# Binder design against a nucleoside 2-deoxyribosyltransferase-like protein

The target is a nucleoside 2-deoxyribosyltransferase-like domain-containing protein from Hypocreomycetidae.

Target sequence: MAQARNQVIYAPSHETPRGVKSVFLAGTTGKVDTSDWRETLSSSLSDVPVTIYNPYRADWDSSWREDIEFAPYREQVEWELDKQDKADIVVVYFHPATQAPVSLLEFGIWARIPGKAIVVCPEGYWKRGNVQIVCKKFGVEMVDSVYGLTEAIVRRLPSGL

Starting minibinder: LSRDFYYLAAPMRYHYHLLKKSLDFEVSNDDFFDIAKLFYAIVQKRVEEQGVSFDTYRKENFQTPAFLKEFFAFLKRESLEMKRARQ

Co-folded model of the target and the binder:
Amino acid sequence: MAQARNQVIYAPSHETPRGVKSVFLAGTTGKVDTSDWRETLSSSLSDVPVTIYNPYRADWDSSWREDIEFAPYREQVEWELDKQDKADIVVVYFHPATQAPVSLLEFGIWARIPGKAIVVCPEGYWKRGNVQIVCKKFGVEMVDSVYGLTEAIVRRLPSGL
Amino acid sequence: LSRDFYYLAAPMRYHYHLLKKSLDFEVSNDDFFDIAKLFYAIVQKRVEEQGVSFDTYRKENFQTPAFLKEFFAFLKRESLEMKRARQ
């Protein structure tokens, strides 16, 4: 049964999604940002009956090896790919202070599925031109802000809720 | 609730989130939702009286300073009424 309000599922939870649509928050954050774009988006969608998959973990250990044989890392990546695959929408936010190589990989996976990805790629992101060209080629929606993300997500809700 | 409600509620939440540290009042998540529904009813009536589509009205108005000022005044007034009613 769909919720009347949003649902935020943080990694590594496998809680059943209850929203009428689901959205995965891929991408990067800047360490000097005054606010976290994932928190801003989730707050903006508080009244919207969507499930939000947030890959943030308070218990993430920055010393973890990024190696397929290291279980905590592998399990996080597997969770992220599983939820991206299941989500109706994958948001990919390219923070201009980051190189975001994994985000570029994830973008490549989802750009080929019509309607799946929504991209934020602000001025200054080092591969912005390539991202723009891919979005244009494959019809991926690009927005310029969290405000634009909220509108894009609402647009994808069923019209007769 | 309809998609049109969410086209109102989401951007108003966005602005509230960005401005809340500078506001002289605070609104719980539940109260915000209830107040947004009340305001949506006002907007629906306004759209009907003007004879325009909701989508047209939304695109022309929801980001204007006048509309935002109106919403935040309404939000403040209704939140204070709800708090008074609970005392």
């Amino acid at each position: 049964m769909a919720q009347a309000r949003n649902q935020v599922i943080y990694a590594p939870s496998h809680e059943t999604p209850r929203g009428v649509k689901s959205v995965f928050l891929a991408g990067t954050t800047g360490k000097v940002d005054t606010s976290d774009w994932r928190e801003t988006l989730s707050s903006s969608l508080s009244d919207v009956p969507v499930t939000i998959y947030n890959p943030y973990r308070a218990d993430w250990d920055s010393s973890w090896r990024e190696d397929i044989e290291f279980a905590p890392y592998r399990e996080q990546v597997e969770w992220e790919l599983d939820k991206q695959d299941k989500a109706d929408i994958v948001v990919v936010y390219f923070h201009p202070a980051t190189q975001a190589p994994v985000s570029l990989l994830e973008f490549g996976i989802w750009a080929r599925i019509p309607g799946k990805a929504i991209v934020v790629c602000p001025e200054g992101y080092w591969k912005r031109g390539n991202v723009q060209i891919v979005c244009k080629k494959f019809g991926v929606e690009m927005v310029d802000s969290v405000y634009g993300l909220t509108e894009a997500i609402v647009r994808r809700l069923p019209s007769g809720l | 609730l309809s998609r049109d409600f969410y086209y109102l509620a989401a951007p108003m939440r966005y602005h509230y989130h960005l401005l809340k540290k500078s506001l002289d009042f605070e609104v719980s998540n539940d109260d915000f939702f209830d107040i947004a529904k009340l305001f949506y009813a006002i907007v629906q009536k306004r759209v009907e009286e003007q004879g325009v589509s909701f989508d047209t009205y939304r695109k022309e108005n929801f980001q204007t300073p006048a509309f935002l000022k109106e919403f935040f005044a309404f939000l403040k007034r209704e939140s204070l009424e709800m708090k008074r009613a609970r005392q």

None of these binders has been made or assayed, so all structures and binding effects are predictions.

## Round 1: Tyr7→Leu/Leu18→Glu/Ala66→Glu

In the binder's first helix, Tyr7 rests on target Val154 and Arg155, and Leu18 grazes target Thr40. Ala66, in helix 4, has no stable target contact. What do these replacements do?

Prediction: Together they are computed to be strongly favorable, giving the current lead. Leu7 keeps the Val154 contact, the glutamates remain peripheral, and binder His15 now meets target Tyr147. Leucine may fit hydrophobic Val154 better, but no replacement can be credited individually.

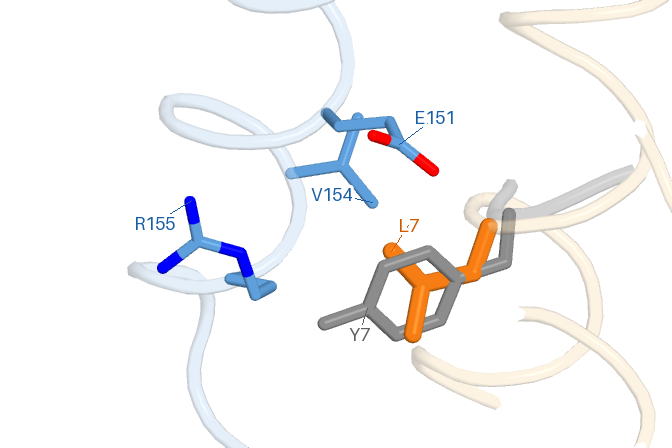
Tyr7→Leu near target Glu151, Val154 and Arg155, with the old side chain gray, the new one orange and target residues blue. Only one of the repeated predictions is pictured each time, with dashes for its possible hydrogen bonds; the text counts only contacts that most of the models share.

## Round 2: Leu7→Gly

Binder Leu7 lies against target Val154. What happens without its side chain?

Prediction: Predicted affinity is much lower. Gly7 hardly reaches Val154, and binder Arg13 loses its salt bridge to target Asp47. Glycine probably costs both hydrophobic packing and helix stability.

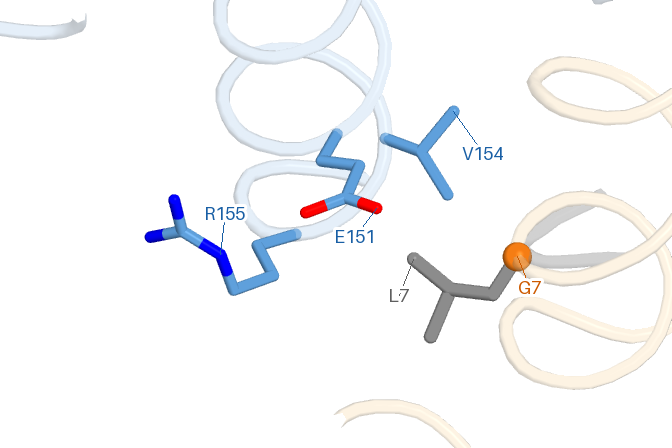
Leu7→Gly beside target Glu151, Val154 and Arg155.

## Round 3: Tyr6→Phe/Ala10→Gly/Asp30→Val

Binder Tyr6 sits against target Asp47, Val48, Pro49 and Leu161, while Ala10 brushes Ser44, Leu45, Val48, Thr150 and Val154. In helix 2, Asp30 touches target Met1 and pairs with Arg5. How does this combination fare?

Prediction: It is a far poorer predicted binder. Phe6 retains the ring's contacts, but Gly10 touches less and Val30 cannot form the salt bridge. Either loss could contribute.

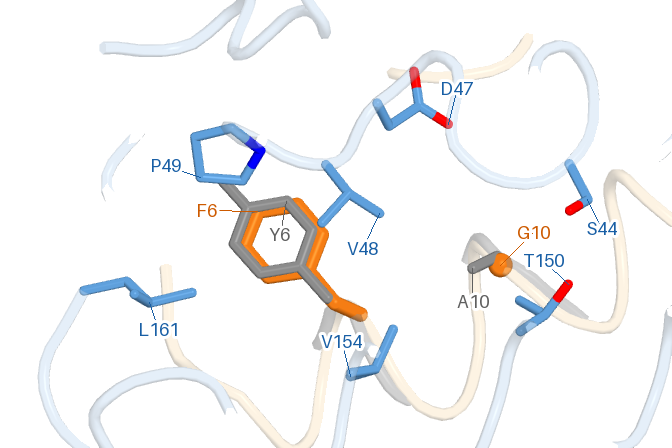
Tyr6→Phe and Ala10→Gly among target Ser44, Asp47, Val48, Pro49, Thr150, Val154 and Leu161.

## Round 4: Tyr6→Arg/Phe33→Trp/Phe62→Ile

Binder Tyr6 covers the target's Val48 and Pro49, Phe33 in helix 2 contacts Ala4 and Asp47, and loop residue Phe62 skims Tyr147. What follows from exchanging these aromatics?

Prediction: The set is predicted to destabilize the complex greatly. Arg6 hydrogen-bonds to the target backbone at Asp47 and Leu161, and Trp33 to Ser46, but binder Arg13 loses its Asp47 salt bridge. The new bonds apparently do not compensate, though the cause is not isolated.

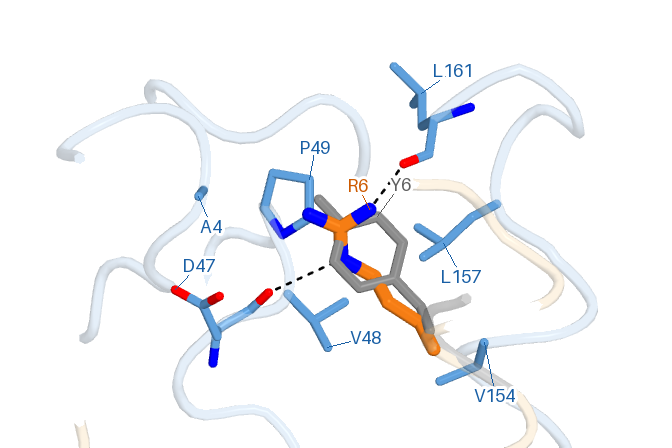
Tyr6→Arg near target Asp47, Val48, Pro49 and Leu161.

## Round 5: Leu1→Ile/Tyr6→Asn/Leu18→Met, with position 18 as described below

Binder Leu1 lightly touches target Leu161, and Tyr6 spans Asp47, Val48, Pro49 and Leu161. Position 18, glutamate in the current lead, grazes target Thr40, so its replacement here is Glu18→Met. Does binding change?

Prediction: The combination is predicted to diminish binding sharply. Ile1 and Met18 stay marginal, while Asn6 keeps only Val48. A small polar residue probably covers this largely hydrophobic patch poorly.

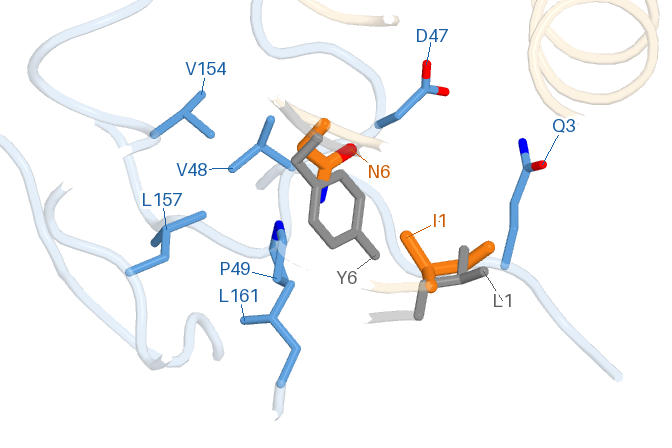
Tyr6→Asn and Leu1→Ile near target Asp47, Val48, Pro49 and Leu161.

## Round 6: Tyr6→Asn/Glu18→Lys/Asp30→Glu

Binder Tyr6 occupies the target's Val48 patch, Glu18 lies near Thr40, and Asp30 pairs with Arg5. How does asparagine do with these companions?

Prediction: This variant is computed to be highly unfavorable. It has no reliably modelled binding position, so contacts cannot explain the result. Asn6, shared with round 5, is a suspect.

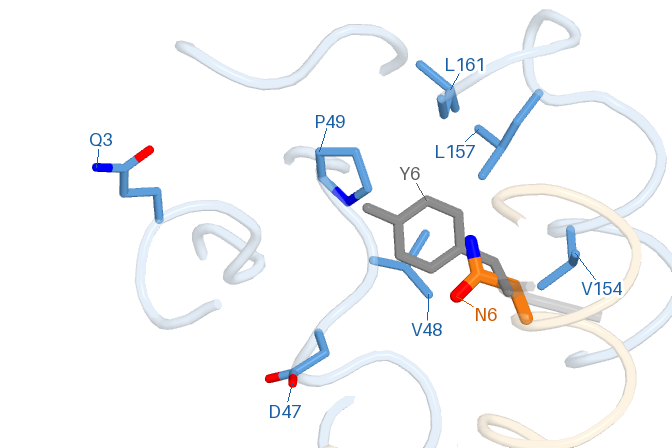
Tyr6→Asn beside target Asp47, Val48, Pro49 and Leu161.

## Round 7: Arg3→Lys/Ala10→Phe/Arg58→Val

Binder Arg3 lies along target Val154, Arg155, Leu157 and Ser159, hydrogen-bonding to the backbone of Arg155 and Leu157. Ala10 faces target Val48 and Thr150, and Arg58 in helix 3 forms a salt bridge with Glu151. What is the combined effect?

Prediction: Predicted affinity is far lower, and the binder's placement is uncertain. Phenylalanine may be too bulky for alanine's space, and valine cannot pair with Glu151, but neither explanation is established.

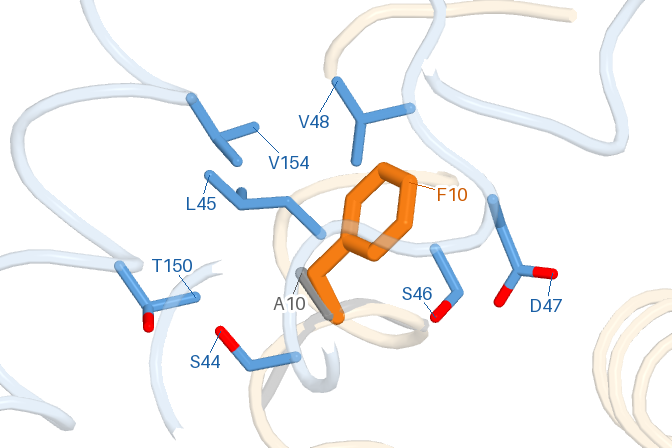
Ala10→Phe, overlaid on the current lead's pose, among target Ser44, Leu45, Val48, Thr150 and Val154.

## Round 8: Asn29→Asp

Binder Asn29, in helix 2, just reaches target Arg5 and Asp47. Does a negative charge matter here?

Prediction: Predicted affinity is essentially unchanged, so the current lead stays. Asp29 is probably too loosely engaged with either charge to matter.

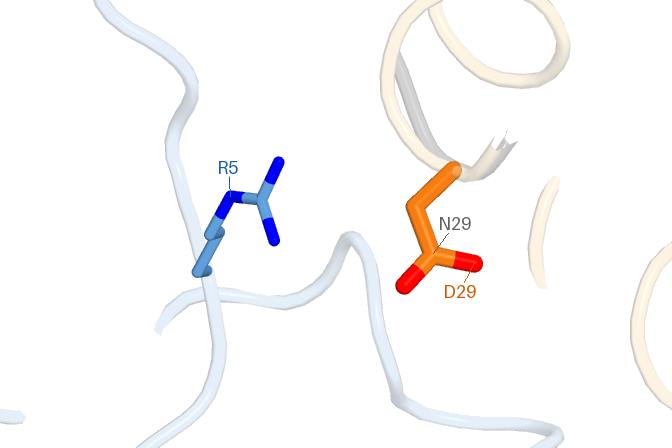
Asn29→Asp near target Arg5.

## Round 9: Tyr14→Glu

In helix 1, binder Tyr14 rests against target Thr40, Val146 and Tyr147. How does an acid compare?

Prediction: It is predicted to destabilize the complex severely. Glu14 touches Ser44 and hydrogen-bonds to Tyr147's backbone but leaves Thr40 and Val146. Binder His15 and His17 also lose packing, suggesting that the ring supports this whole stretch.

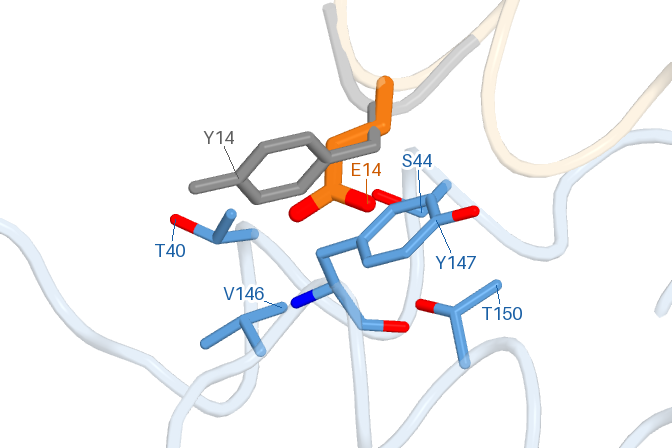
Tyr14→Glu among target Thr40, Ser44, Val146 and Tyr147.

## Round 10: Tyr6→Phe

Binder Tyr6 contacts target Asp47, Val48, Pro49 and Leu161. What does removing only its hydroxyl do?

Prediction: The replacement is computed to be about neutral and is not kept. Phe6 preserves those contacts, so the ring appears to be what counts. Round 3's decline therefore more likely involves Gly10, Val30 or both.

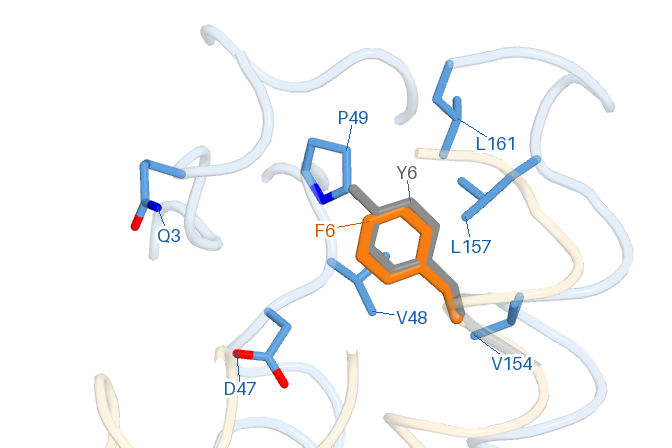
Tyr6→Phe against target Asp47, Val48, Pro49 and Leu161.

## Round 11: Pro11→Leu

Binder Pro11, within helix 1, touches target Tyr147. What does leucine do there?

Prediction: It is predicted to boost binding and joins the current lead. Leu11 reaches Thr150 and Glu151 as well as Tyr147, and binder Leu7 adds contacts with Glu151 and Arg155. Leucine probably fills more space while restoring the helical backbone hydrogen bond that proline cannot donate.

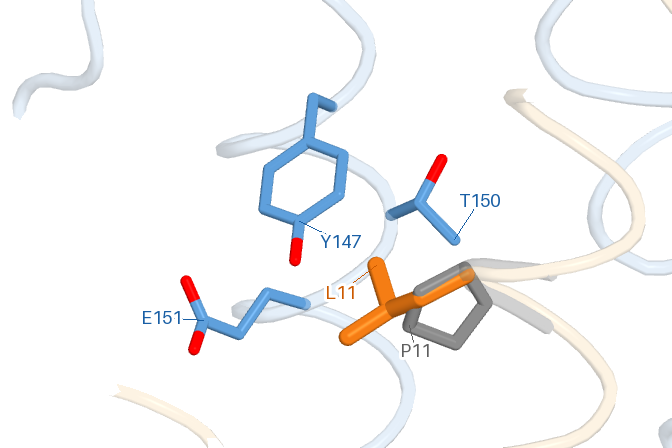
Pro11→Leu beside target Tyr147, Thr150 and Glu151.

## Round 12: Leu7→Met/Leu11→Met/Glu18→Leu

Binder Leu7 contacts target Glu151, Val154 and Arg155; Leu11 contacts Tyr147, Thr150 and Glu151; and Glu18 skims Ser35 and Thr40. How do these replacements compare?

Prediction: The variant is a comparable predicted binder, and the current lead stands. The methionines keep those contacts except Arg155, and Leu18 remains peripheral. Flexible hydrophobic side chains seem to suit this target helix too.

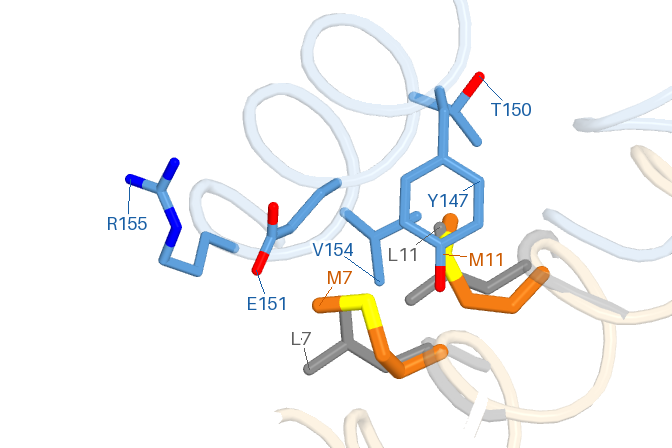
Leu7→Met and Leu11→Met along target Tyr147, Thr150, Glu151, Val154 and Arg155.

## Round 13: Gln63→Val

Binder loop residue Gln63 leans on target Tyr147. Does its polarity matter?

Prediction: Predicted affinity holds about level, and valine is not adopted. Val63 still meets Tyr147, suggesting that the amide is dispensable.

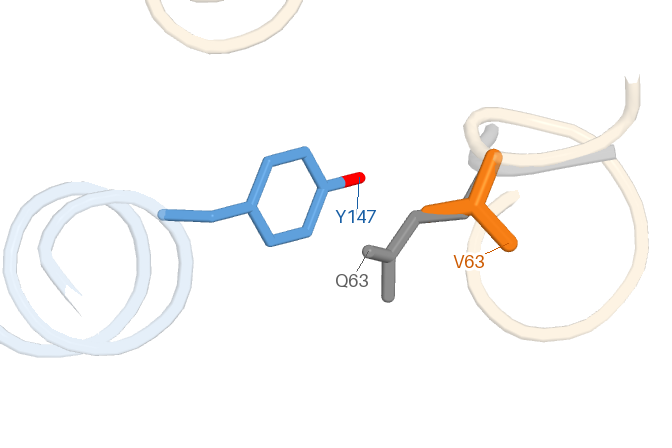
Gln63→Val beside target Tyr147.

## Round 14: Leu1→Met/Phe39→Leu/Met82→Ile

Binder Leu1 now shares a backbone hydrogen bond with target Leu161. Phe39 in helix 2 and Met82 in helix 4 make no lasting target contact. What do these hydrophobic exchanges do?

Prediction: They are computed to be roughly neutral, leaving the current lead in place. Met1 only brushes Leu161, and the other positions remain outside the interface, which may explain the indifference.

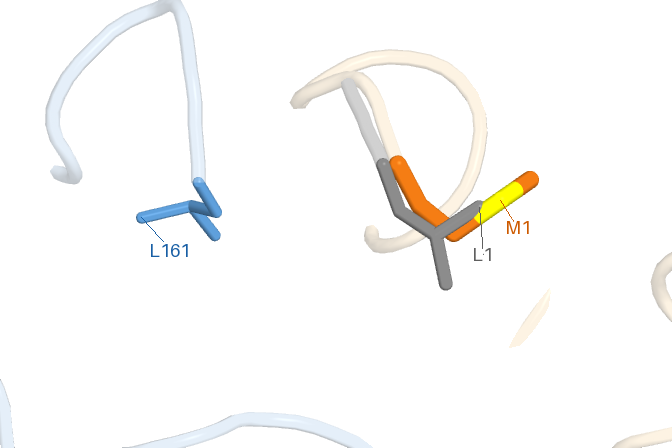
Leu1→Met near target Leu161.

## Round 15: Leu1→Met

Binder Leu1 bonds through its backbone to target Leu161. What does methionine do alone?

Prediction: Predicted affinity stays much the same, so Leu1 remains. Met1 keeps the bond, which needs no particular side chain.

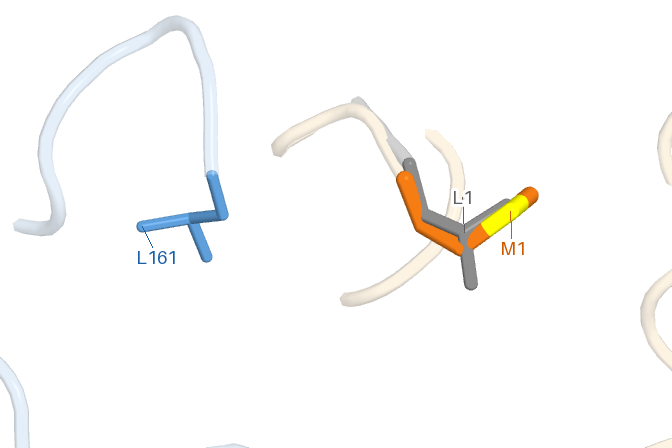
Leu1→Met on its own beside target Leu161.

## Round 16: Arg3→Leu

Binder Arg3 contacts target Val154, Arg155, Leu157 and Ser159, with hydrogen bonds to the target backbone. How does leucine compare?

Prediction: It is a similar predicted binder and is not carried forward. Leu3 touches only Leu157 and Ser159 and lacks the hydrogen bonds. These may be worth little so near solvent, though the contacts do not settle why.

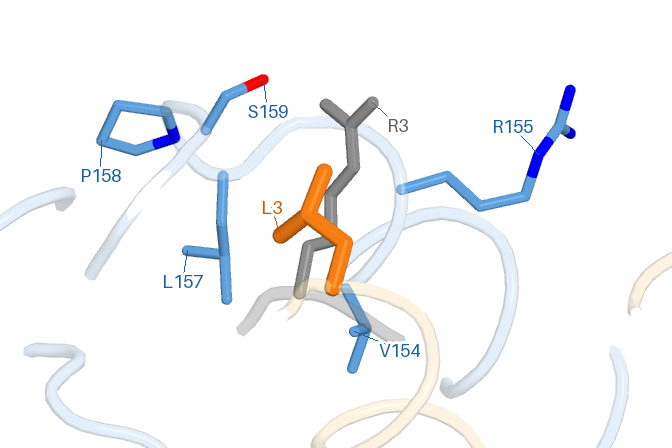
Arg3→Leu near target Val154, Arg155, Leu157 and Ser159.

## The resulting design

The best design carries Tyr7→Leu/Pro11→Leu/Leu18→Glu/Ala66→Glu. It is a far better predicted binder than the start, with a confidently modelled interface.

Final sequence: LSRDFYLLAALMRYHYHELKKSLDFEVSNDDFFDIAKLFYAIVQKRVEEQGVSFDTYRKENFQTPEFLKEFFAFLKRESLEMKRARQ

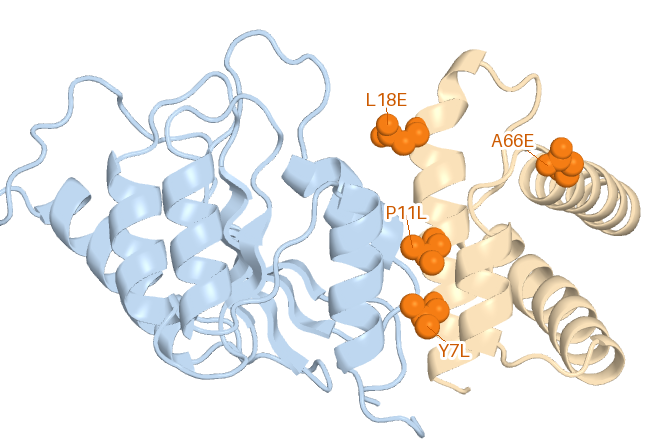
The final complex, with the target pale blue, the binder pale orange and side chains that differ from the start as orange spheres.

## What this target wants

The predictions favor an interface carried by the binder's first helix. They favor an aromatic ring at position 6 over target Val48, Pro49 and Leu161; leucine or methionine at 7 and 11 along the target helix from Tyr147 to Arg155; and tyrosine at 14 against Thr40, Val146 and Tyr147.

Less certainly, they favor keeping alanine at binder position 10 and the salt bridges from binder Arg13, Asp30 and Arg58 to target Asp47, Arg5 and Glu151, respectively. Binder positions 1, 3, 29 and 63 each tolerate the single replacement tried.

The predictions disfavor glycine at 7, proline at 11 and glutamate at 14. Asparagine or arginine at 6 and glycine or phenylalanine at 10 also look risky, although these appear only in combinations.